On the face of this target there is one phenylalanine that a binder can hardly ignore: in the starting design, four separate binder residues lean on its ring. Around it, helices present a mix of greasy side chains and charged ones, so a binder here has to satisfy both. The target is the Na+-translocating membrane potential-generating system MpsC domain-containing protein from Thermoactinomycetaceae, and the binder is a nanobody. Nothing here has been measured: the structures and the changes in binding are all computed.

The target chain reads: MPAMSKGACEAKVCELFTKYHKDMVGRGTKHVRTMLSDELLLIEQDGVLTKEEQNILRFDENGRLIKDIRRRLFEAYRNRLEKEIEQVIGGTITFLAFDIQPVNEKIRVIYSVERLG

The starting binder reads: QVQLQESGGGLVQAGGSLRLSCAASGGTDSIYAMAWFRQAPGKAREFAAGIIVSSGSTDYEDSVKGRFTISRDNAKNTMYLQMNSLKPEDTAVYYCAAFALEIDPRTGFPRLVSYWGKGTQVTVSS

The two are predicted to dock like this:
């Protein structure tokens, strides 16, 4: 039985990702969108690059360095973040994908969801 | 904390050369990229040249390609900018920047951090 509505869960997950982004790069709120279904949890973050990272893209071929660094940041926080997500949604998540598009300044994170009844 | 010290600026005649240095000290193992930026009077600070530490890959602003060469001495943690065929429009304050992924000692988790030098003046007279 779900503890919170779908919309309330989505809002709380957005708050979590905003907090963790600030911890990772030291900047305030970015636009975050969360979509929760019975099977999937999708988080999309816009405007994720710092001004410094935007400059590095000039000499970072295909954004390879920026992608590597952001994946390493995400992996360092993942265990704590995922435990908090599971508490919010009342279920188990399994990591599927971390997608970063440096030129578009977007990060998407995708989980499969299994809610406990 | 990383600390950056620029040197090598000065006054030079058009057509001349200068070599800028940026010595990095402190937690330099965390630096993944370094760059030179420049700011001419009344203008925004602009990228001039950059280098990726692990690969040695470089890039340059179009107006300096072929005249400027960025390099790095890993043993000395020092970045250089060799500036040849200088023009009056190269007149600017040149800033060294370093970009790092550092462990925040309060949390034990990594953060992105940037470091900037105080700048060195380059003046090219006609």

Residues are numbered straight along each chain, not by an antibody scheme. The phenylalanine is the target's Phe59, held by the binder's Ala33, Phe47, Ile52 and Asp59. Further along, the binder's Phe99 meets the target's Glu52 and Ile56, Leu101 lies on Ile69 and Leu73, and Phe109 covers Ala76, Tyr77 and Arg80. Each candidate below changes the running best, and replaces it only if predicted to bind better.

Imagine a version of this binder that differs from the running best only by Gly50Ser + Asp59Asn + Leu101Gly. Gly50 grazes the target's Phe59, Asp59 rests on that same ring, and Leu101 covers Ile69 and Leu73. How would its affinity for the target compare?

Result: Far lower predicted affinity than the reference, so the starting design remains the running best. The model finds no bound arrangement it trusts, so there are no new contacts to read. Losing leucine's greasy side chain probably hurts, but three mutations arrive together and none can be blamed alone.

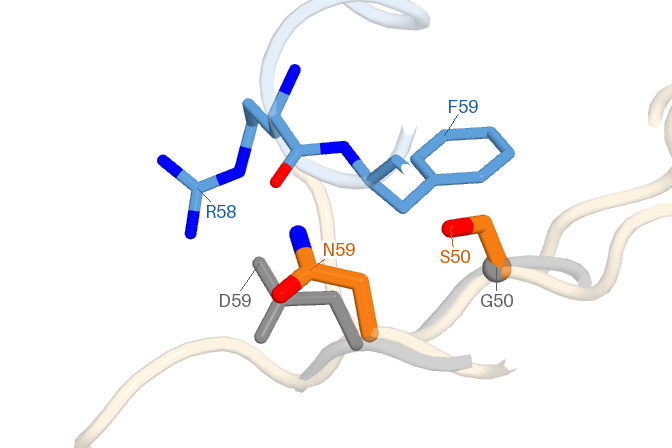
Asp59Asn and Gly50Ser near the target's Arg58 and Phe59, with the old side chains gray, the new ones orange and the target's residues blue; the variant is laid onto the earlier design's pose. Only one of the repeated predictions is pictured each time, with dashes for its possible hydrogen bonds; the description keeps to bonds found in a majority of the models.

Quick q: does Tyr32Arg + Phe109Leu make the binder bind the target better? Tyr32, in the first binding loop, touches the target's Ile56, Leu65 and Ile69. Phe109, in the third loop, touches Ala76, Tyr77 and Arg80.

Result: No, predicted binding stays about the same, and the running best is unchanged. Arg32 keeps only Leu65 and comes close to the target's Arg72, a like charge that probably doesn't help. Leu109 still covers Ala76 and Tyr77.

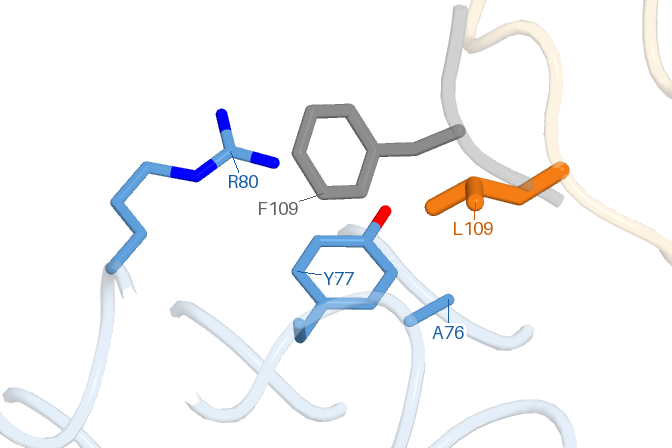
Phe109Leu beside the target's Ala76, Tyr77 and Arg80.

Assess whether Tyr32Leu + Asp59Gly damages binding to the target. Tyr32 again starts on Ile56, Leu65 and Ile69, and Asp59 on Phe59.

Result: It doesn't; binding is predicted to improve by a large margin, and this candidate becomes the running best. Leu32 keeps Leu65 and Ile69, while Gly59 only skims Phe59. The contacts don't explain so large a gain, and the two mutations are not separated.

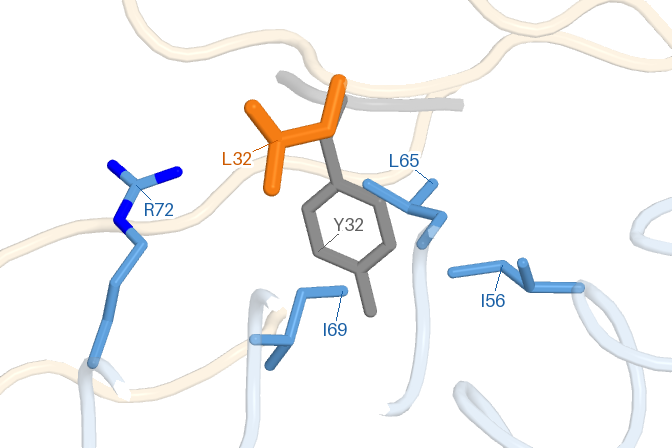
Tyr32Leu beside the target's Ile56, Leu65, Ile69 and Arg72.

Imagine a version of this binder that differs from the running best only by Gly50Thr + Val113Leu. Gly50 brushes the target's Phe59, and Val113 makes slight contact with Glu52. How would its affinity compare?

Result: Much lower affinity is predicted, and the running best stays. Again the model settles on no dependable pose. Threonine is bulkier than glycine, so crowding near Phe59 is a plausible cause, though Val113Leu may contribute.

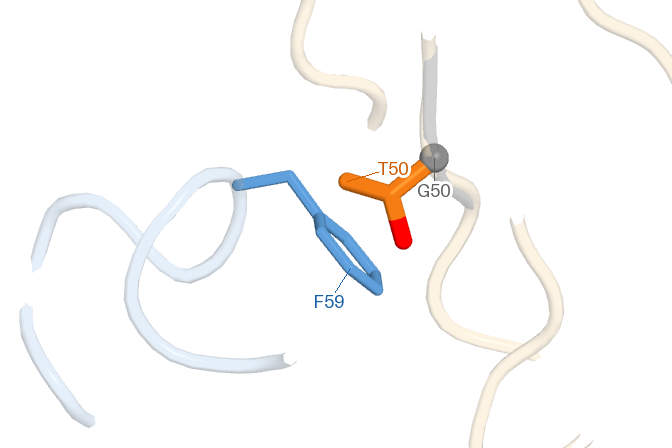
Gly50Thr near the target's Phe59, with the variant laid onto the earlier design's pose.

Quick q: does Gly59Tyr + Asp104Trp + Arg111Ser make the binder bind better? Gly59 skims Phe59, Asp104 has no steady partner on the target, and Arg111 lightly meets Met24 and Leu73.

Result: No, it is predicted to bind far worse, and nothing is carried forward. With no credible complex to inspect, the cause stays open. Two large aromatic side chains come in at once, and either could be hard to accommodate.

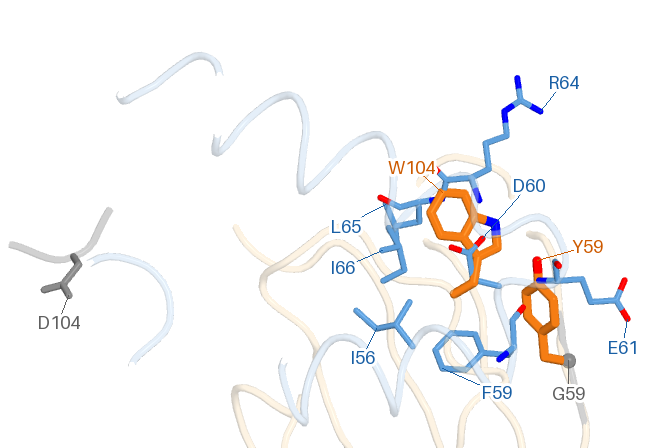
Asp104Trp and Gly59Tyr near the target's Ile56, Phe59, Asp60, Glu61, Arg64, Leu65 and Ile66, with the variant laid onto the earlier design's pose.

Assess whether Ile51Val + Ile52Phe damages binding. Ile51 makes slight contact with Phe59, while Ile52 lies against Phe59, Asp60 and Leu65.

Result: It does; predicted binding suffers, and the running best holds. Phe52 keeps all three of its partners and adds Ile56, so the local contacts don't explain the loss. Elsewhere, Phe99 loses Glu52 and Pro110 loses Ala76.

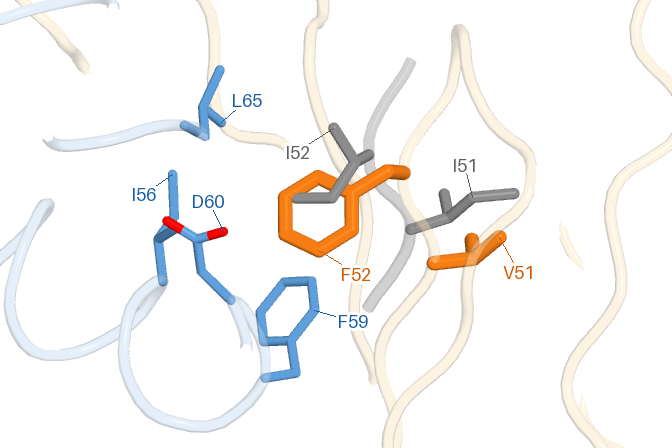
Ile52Phe and Ile51Val beside the target's Ile56, Phe59, Asp60 and Leu65.

Imagine a version that differs from the running best only by Arg106Asn + Leu112Ile. Arg106 has no steady contact with the target; Leu112 touches Glu52, Glu53, Ile56 and Ile69. How would its affinity compare?

Result: Comparable predicted affinity, roughly unchanged, so the running best stays. Ile112 keeps everything but Glu53, and Asn106 remains without a partner. Leucine and isoleucine are similar in size and greasiness, which probably explains the small effect.

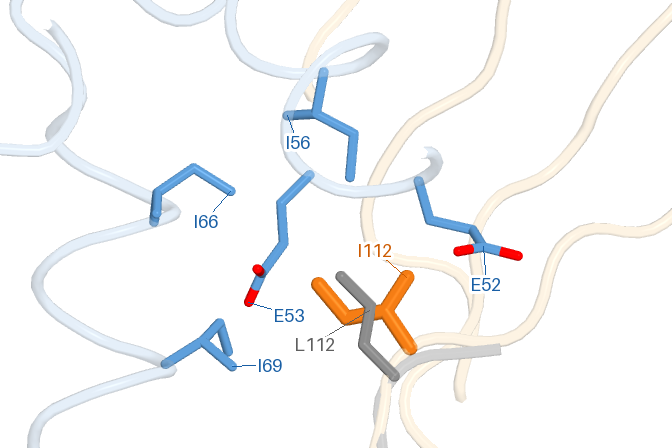
Leu112Ile beside the target's Glu52, Glu53, Ile56, Ile66 and Ile69.

Quick q: does Leu32Glu + Phe99Tyr make the binder bind better? Leu32 rests on the target's Leu65 and Ile69, and Phe99 on Glu52, Asn55 and Ile56.

Result: Yes, predicted binding goes up, and this candidate becomes the running best. Glu32 keeps its greasy neighbors and gains a salt bridge with the target's Arg72. Tyr99 keeps all three contacts and adds a hydrogen bond to Asn55. The opposite charges at Arg72 are a likely help, but the two mutations come as a pair.

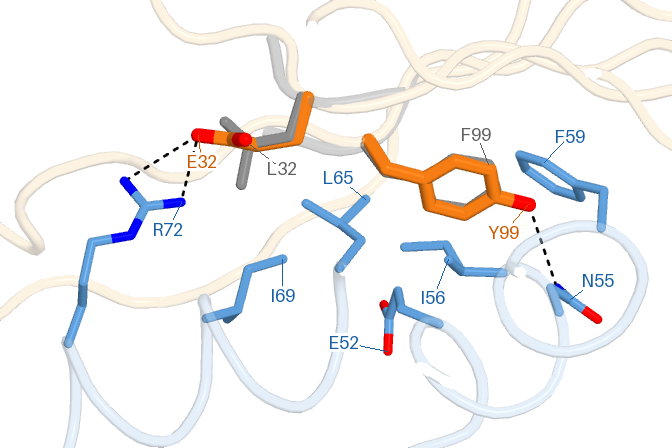
Phe99Tyr and Leu32Glu beside the target's Glu52, Asn55, Ile56, Phe59, Leu65, Ile69 and Arg72.

Assess whether Ile52Trp + Ser54Ile + Tyr99Asp damages binding. Ile52 covers Phe59, Asp60 and Leu65, Ser54 has no steady contact, and Tyr99 has the contacts just described.

Result: It does; binding is predicted to suffer badly, and the running best is kept. Trp52 shifts to Leu65 and Ile69, leaving Phe59, while Asp99 only grazes Glu52 and Ile56. A negative charge facing the target's Glu52 is probably unfavorable, though it may not be the whole story.

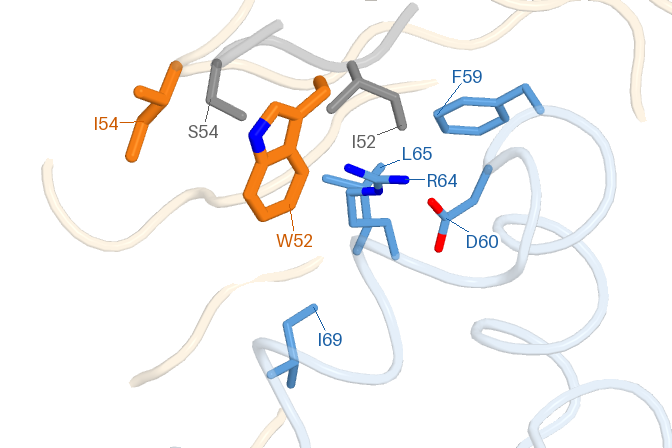
Ile52Trp and Ser54Ile near the target's Phe59, Asp60, Arg64, Leu65 and Ile69.

Imagine a version that differs from the running best only by Leu101Gln + Arg111Phe. Leu101 now has light contact with Ile69, Arg72 and Leu73; Arg111 has the same with Met24, Val25, Gly26 and Leu73. How would its affinity compare?

Result: Lower predicted affinity than the reference, so no change is carried forward. Gln101 gains a hydrogen bond to Arg72 but gives up Ile69 and Leu73, and Phe111 keeps only a light touch on Met24. A polar side chain is probably a poor trade beside greasy neighbors, though Arg111Phe may share the blame.

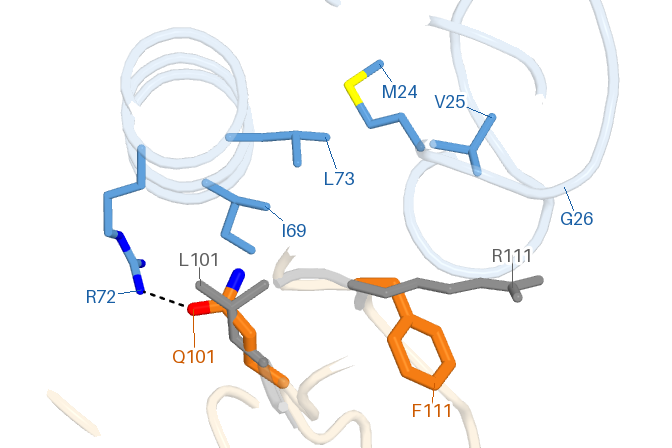
Leu101Gln and Arg111Phe beside the target's Met24, Val25, Gly26, Ile69, Arg72 and Leu73.

Quick q: does Ser54Asn + Tyr99Val make the binder bind better? Ser54 has no steady contact. Tyr99 touches Glu52, Asn55 and Ile56 and hydrogen-bonds to Asn55.

Result: No, predicted binding stays about the same, and the running best remains. Val99 holds Glu52 and Ile56 but loses Asn55 altogether, while Asn54 finds no partner. Valine is still greasy, which probably suits Ile56, and the lost hydrogen bond carries no visible net cost here.

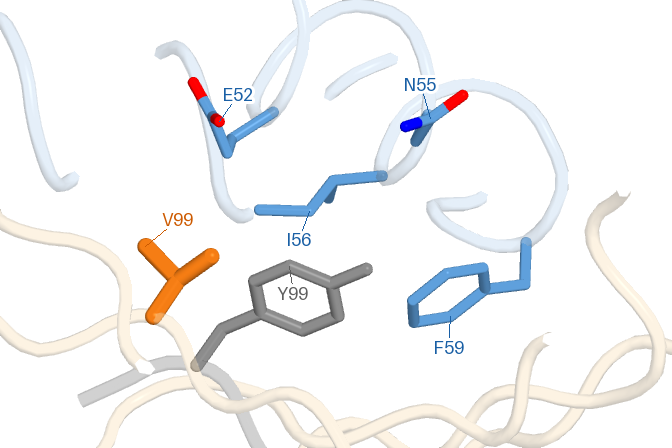
Tyr99Val beside the target's Glu52, Asn55, Ile56 and Phe59.

Assess whether Ile52Thr + Ser57Ile + Phe109Leu damages binding. Ile52 covers Phe59, Asp60 and Leu65; Ser57 has no steady contact; Phe109 covers Ala76, Tyr77 and Arg80.

Result: It doesn't; binding is predicted to be stable, and the running best is unchanged. Thr52 keeps Phe59 and Leu65, Ile57 skims Phe59 and Glu61, and Leu109 keeps Ala76 and Tyr77. Most contacts survive, which probably accounts for the even result.

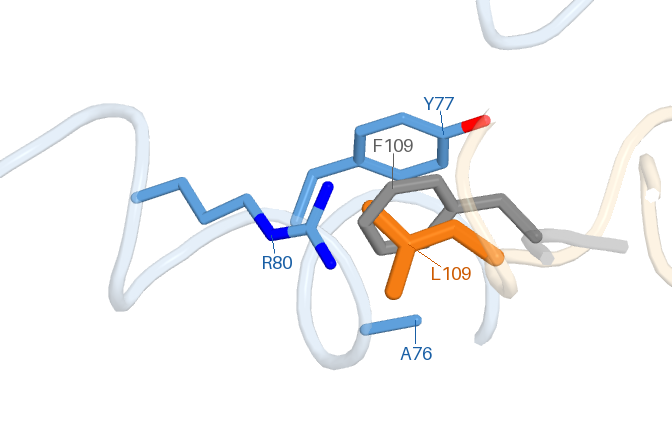
Phe109Leu beside the target's Ala76, Tyr77 and Arg80, in the candidate that also carries Ile52Thr and Ser57Ile.

Imagine a version that differs from the running best only by Tyr99Val + Leu112Phe. Tyr99 has its usual contacts and hydrogen bond at Asn55, and Leu112 touches Glu52 and Ile69. How would its affinity compare?

Result: Lower predicted affinity, so the running best stays. Val99 again loses Asn55. Phe112 touches Glu53, Ile56 and Ile69, and its backbone hydrogen-bonds with that of Met24. Since Tyr99Val came through almost unchanged alongside Ser54Asn, the bulkier Phe112 is the likelier cost, though this isn't proof.

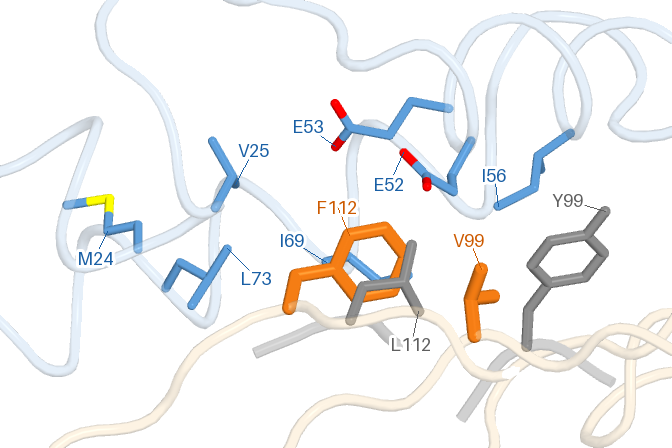
Leu112Phe and Tyr99Val beside the target's Met24, Val25, Glu52, Glu53, Ile56, Ile69 and Leu73.

Quick q: does Gly59Met + Tyr99Leu make the binder bind better? Gly59 skims Phe59, and Tyr99 meets Glu52, Asn55 and Ile56.

Result: No, it is predicted to bind worse, and neither mutation is kept. Met59 now lies on Phe59, but Leu99 retains only Ile56. The thinner contact at 99 is a likely part of the loss; the share due to Met59 is unclear.

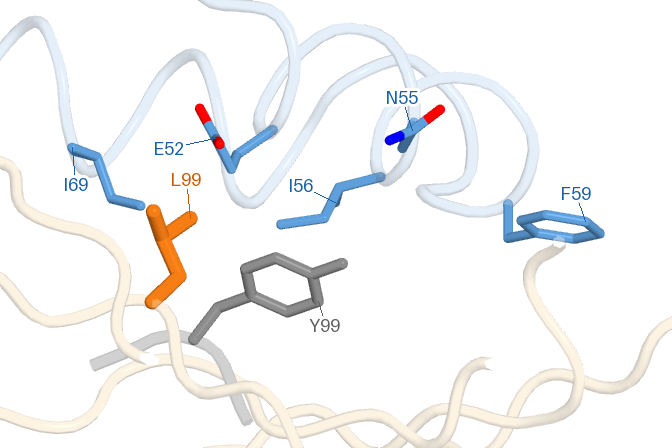
Tyr99Leu beside the target's Glu52, Asn55, Ile56, Phe59 and Ile69.

Assess whether Gly50Ile + Tyr99Arg damages binding. Gly50 grazes Phe59, and Tyr99 starts from the same three contacts and hydrogen bond.

Result: It does; predicted binding falls sharply, and the running best holds. Ile50 covers Ile56 and Phe59, while Arg99 touches Glu52 and hydrogen-bonds to the target's Thr50. Meanwhile the binder's Ala33 and Ala35 both lose Phe59. Added bulk at 50 may be crowding them out, but Arg99 changes at the same time.

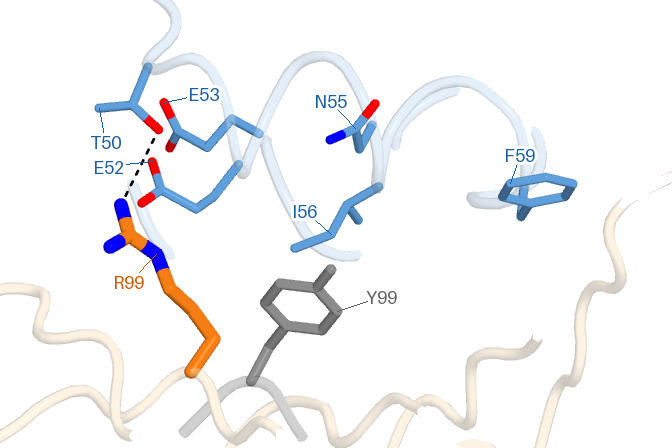
Tyr99Arg beside the target's Thr50, Glu52, Glu53, Asn55, Ile56 and Phe59.

Imagine a version that differs from the running best only by Ser57Ile + Glu102Asp + Phe109Leu. Ser57 and Glu102 have no steady contact, and Phe109 covers Ala76, Tyr77 and Arg80. How would its affinity compare?

Result: Higher predicted affinity than the reference, making this the running best. Ile57 skims Phe59, Asp102 still has no partner, and Leu109 keeps all three contacts. Nearby, the binder's Arg106 gains a salt bridge with the target's Asp23, and Thr107's backbone a hydrogen bond to Arg80. Those links are a plausible source of the gain, but no single mutation can claim it.

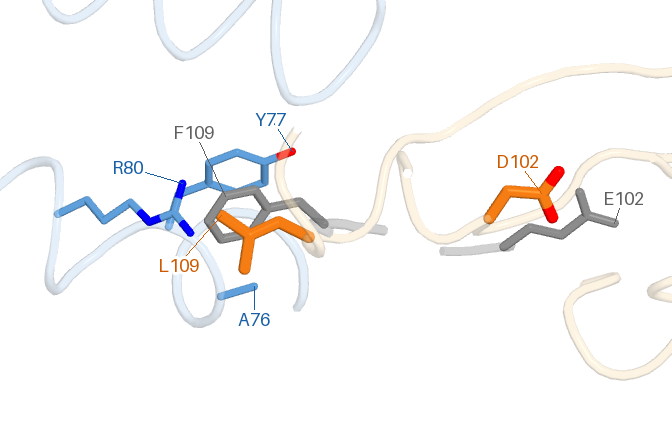
Phe109Leu and Glu102Asp near the target's Ala76, Tyr77 and Arg80.

Quick q: does Ile52Thr + Tyr99Lys make the binder bind better? Ile52 covers Phe59, Asp60 and Leu65, and Tyr99 covers Glu52, Asn55 and Ile56.

Result: No, it is predicted to bind far worse, and the running best stays. Lys99 keeps Glu52 and Ile56 but loses Asn55, Thr52 loses Asp60, and Arg106's salt bridge disappears. Ile52Thr was tolerated in earlier company, so the charged Lys99 is the likelier problem.

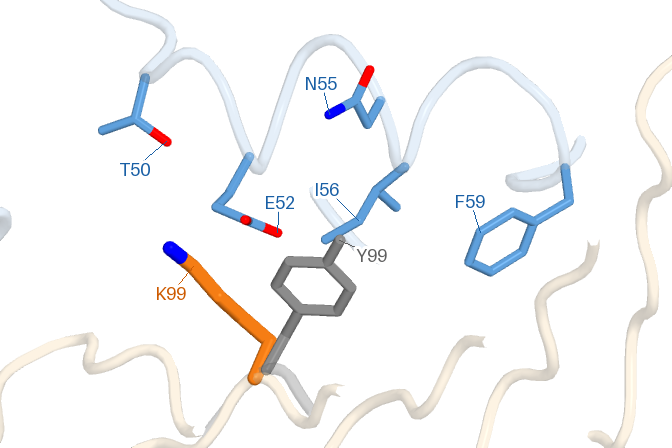
Tyr99Lys beside the target's Thr50, Glu52, Asn55, Ile56 and Phe59.

Assess whether Tyr99Phe + Leu109Phe damages binding. Tyr99 has its three contacts and the hydrogen bond to Asn55; Leu109 covers Ala76, Tyr77 and Arg80.

Result: It does; predicted binding suffers, and the running best is retained. Both new rings keep the old contacts, but the hydrogen bond to Asn55 goes, as does the one from Thr107's backbone to Arg80. Those losses may matter, though the pair can't be split.

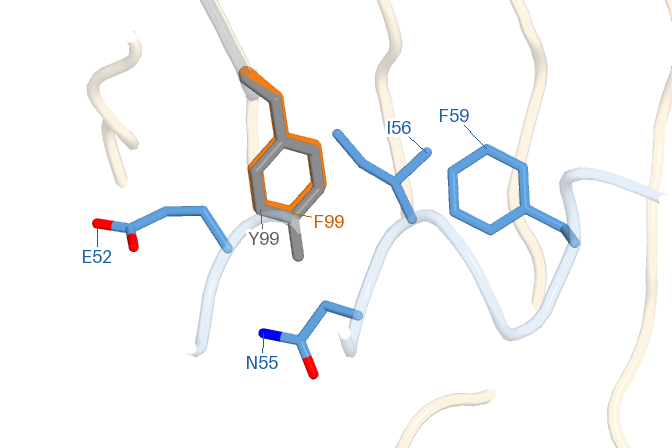
Tyr99Phe beside the target's Glu52, Asn55, Ile56 and Phe59.

The best design overall is therefore the one that gained Ser57Ile + Glu102Asp + Phe109Leu, on top of the changes already carried at 32, 59 and 99. It is predicted to bind far better than the starting design, and its modelled interface is confident.

The final binder reads: QVQLQESGGGLVQAGGSLRLSCAASGGTDSIEAMAWFRQAPGKAREFAAGIIVSSGITGYEDSVKGRFTISRDNAKNTMYLQMNSLKPEDTAVYYCAAYALDIDPRTGLPRLVSYWGKGTQVTVSS

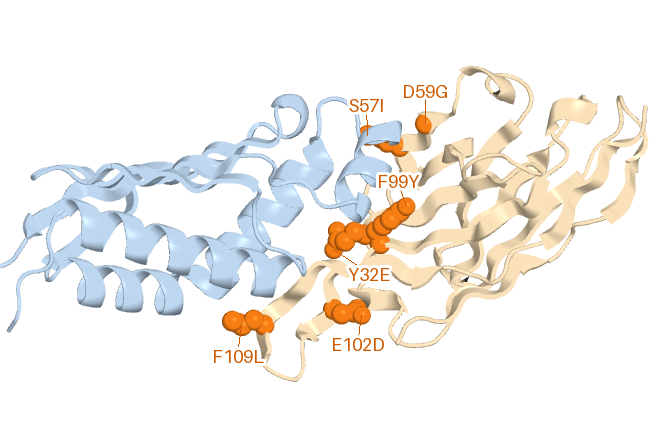
The whole final complex, with the target pale blue, the binder pale orange, and the side chains that differ from the start shown as orange spheres.

What does this target want from a binder? Around Phe59, the predictions favor a snug, greasy surface: Ala33, Ala35, Phe47 and Ile52 all rest there in the final design. At 52, threonine passes in one combination, while phenylalanine and tryptophan appear only in weaker candidates. Glycine is the safest choice at 50 and 59. Every larger residue tried at 50 comes with a large predicted loss, and the final Gly59 outlasts tyrosine and methionine, though always with other changes alongside.

At 99, facing Glu52, Asn55 and Ile56, tyrosine is favored and valine can be tolerated. Charge is the thing to avoid: aspartate, arginine and lysine all coincide with large predicted losses. At 32, glutamate offers a salt bridge to Arg72 while still touching Ile69; arginine there brings like charges together for no predicted gain.

Along the far helix, keep greasy side chains at 101 and 112. Leucine suits both, isoleucine looks acceptable at 112, and glycine or glutamine at 101 appears only in losing combinations. Leucine at 109 covers Ala76, Tyr77 and Arg80, though its advantage over phenylalanine is not isolated. Arginine at 106 is worth keeping for its possible link to Asp23, even though asparagine cost nothing before that link appeared. Overall, the predictions favor compact, greasy contacts with a few well-matched charges at the edges, and they disfavor added bulk near Phe59.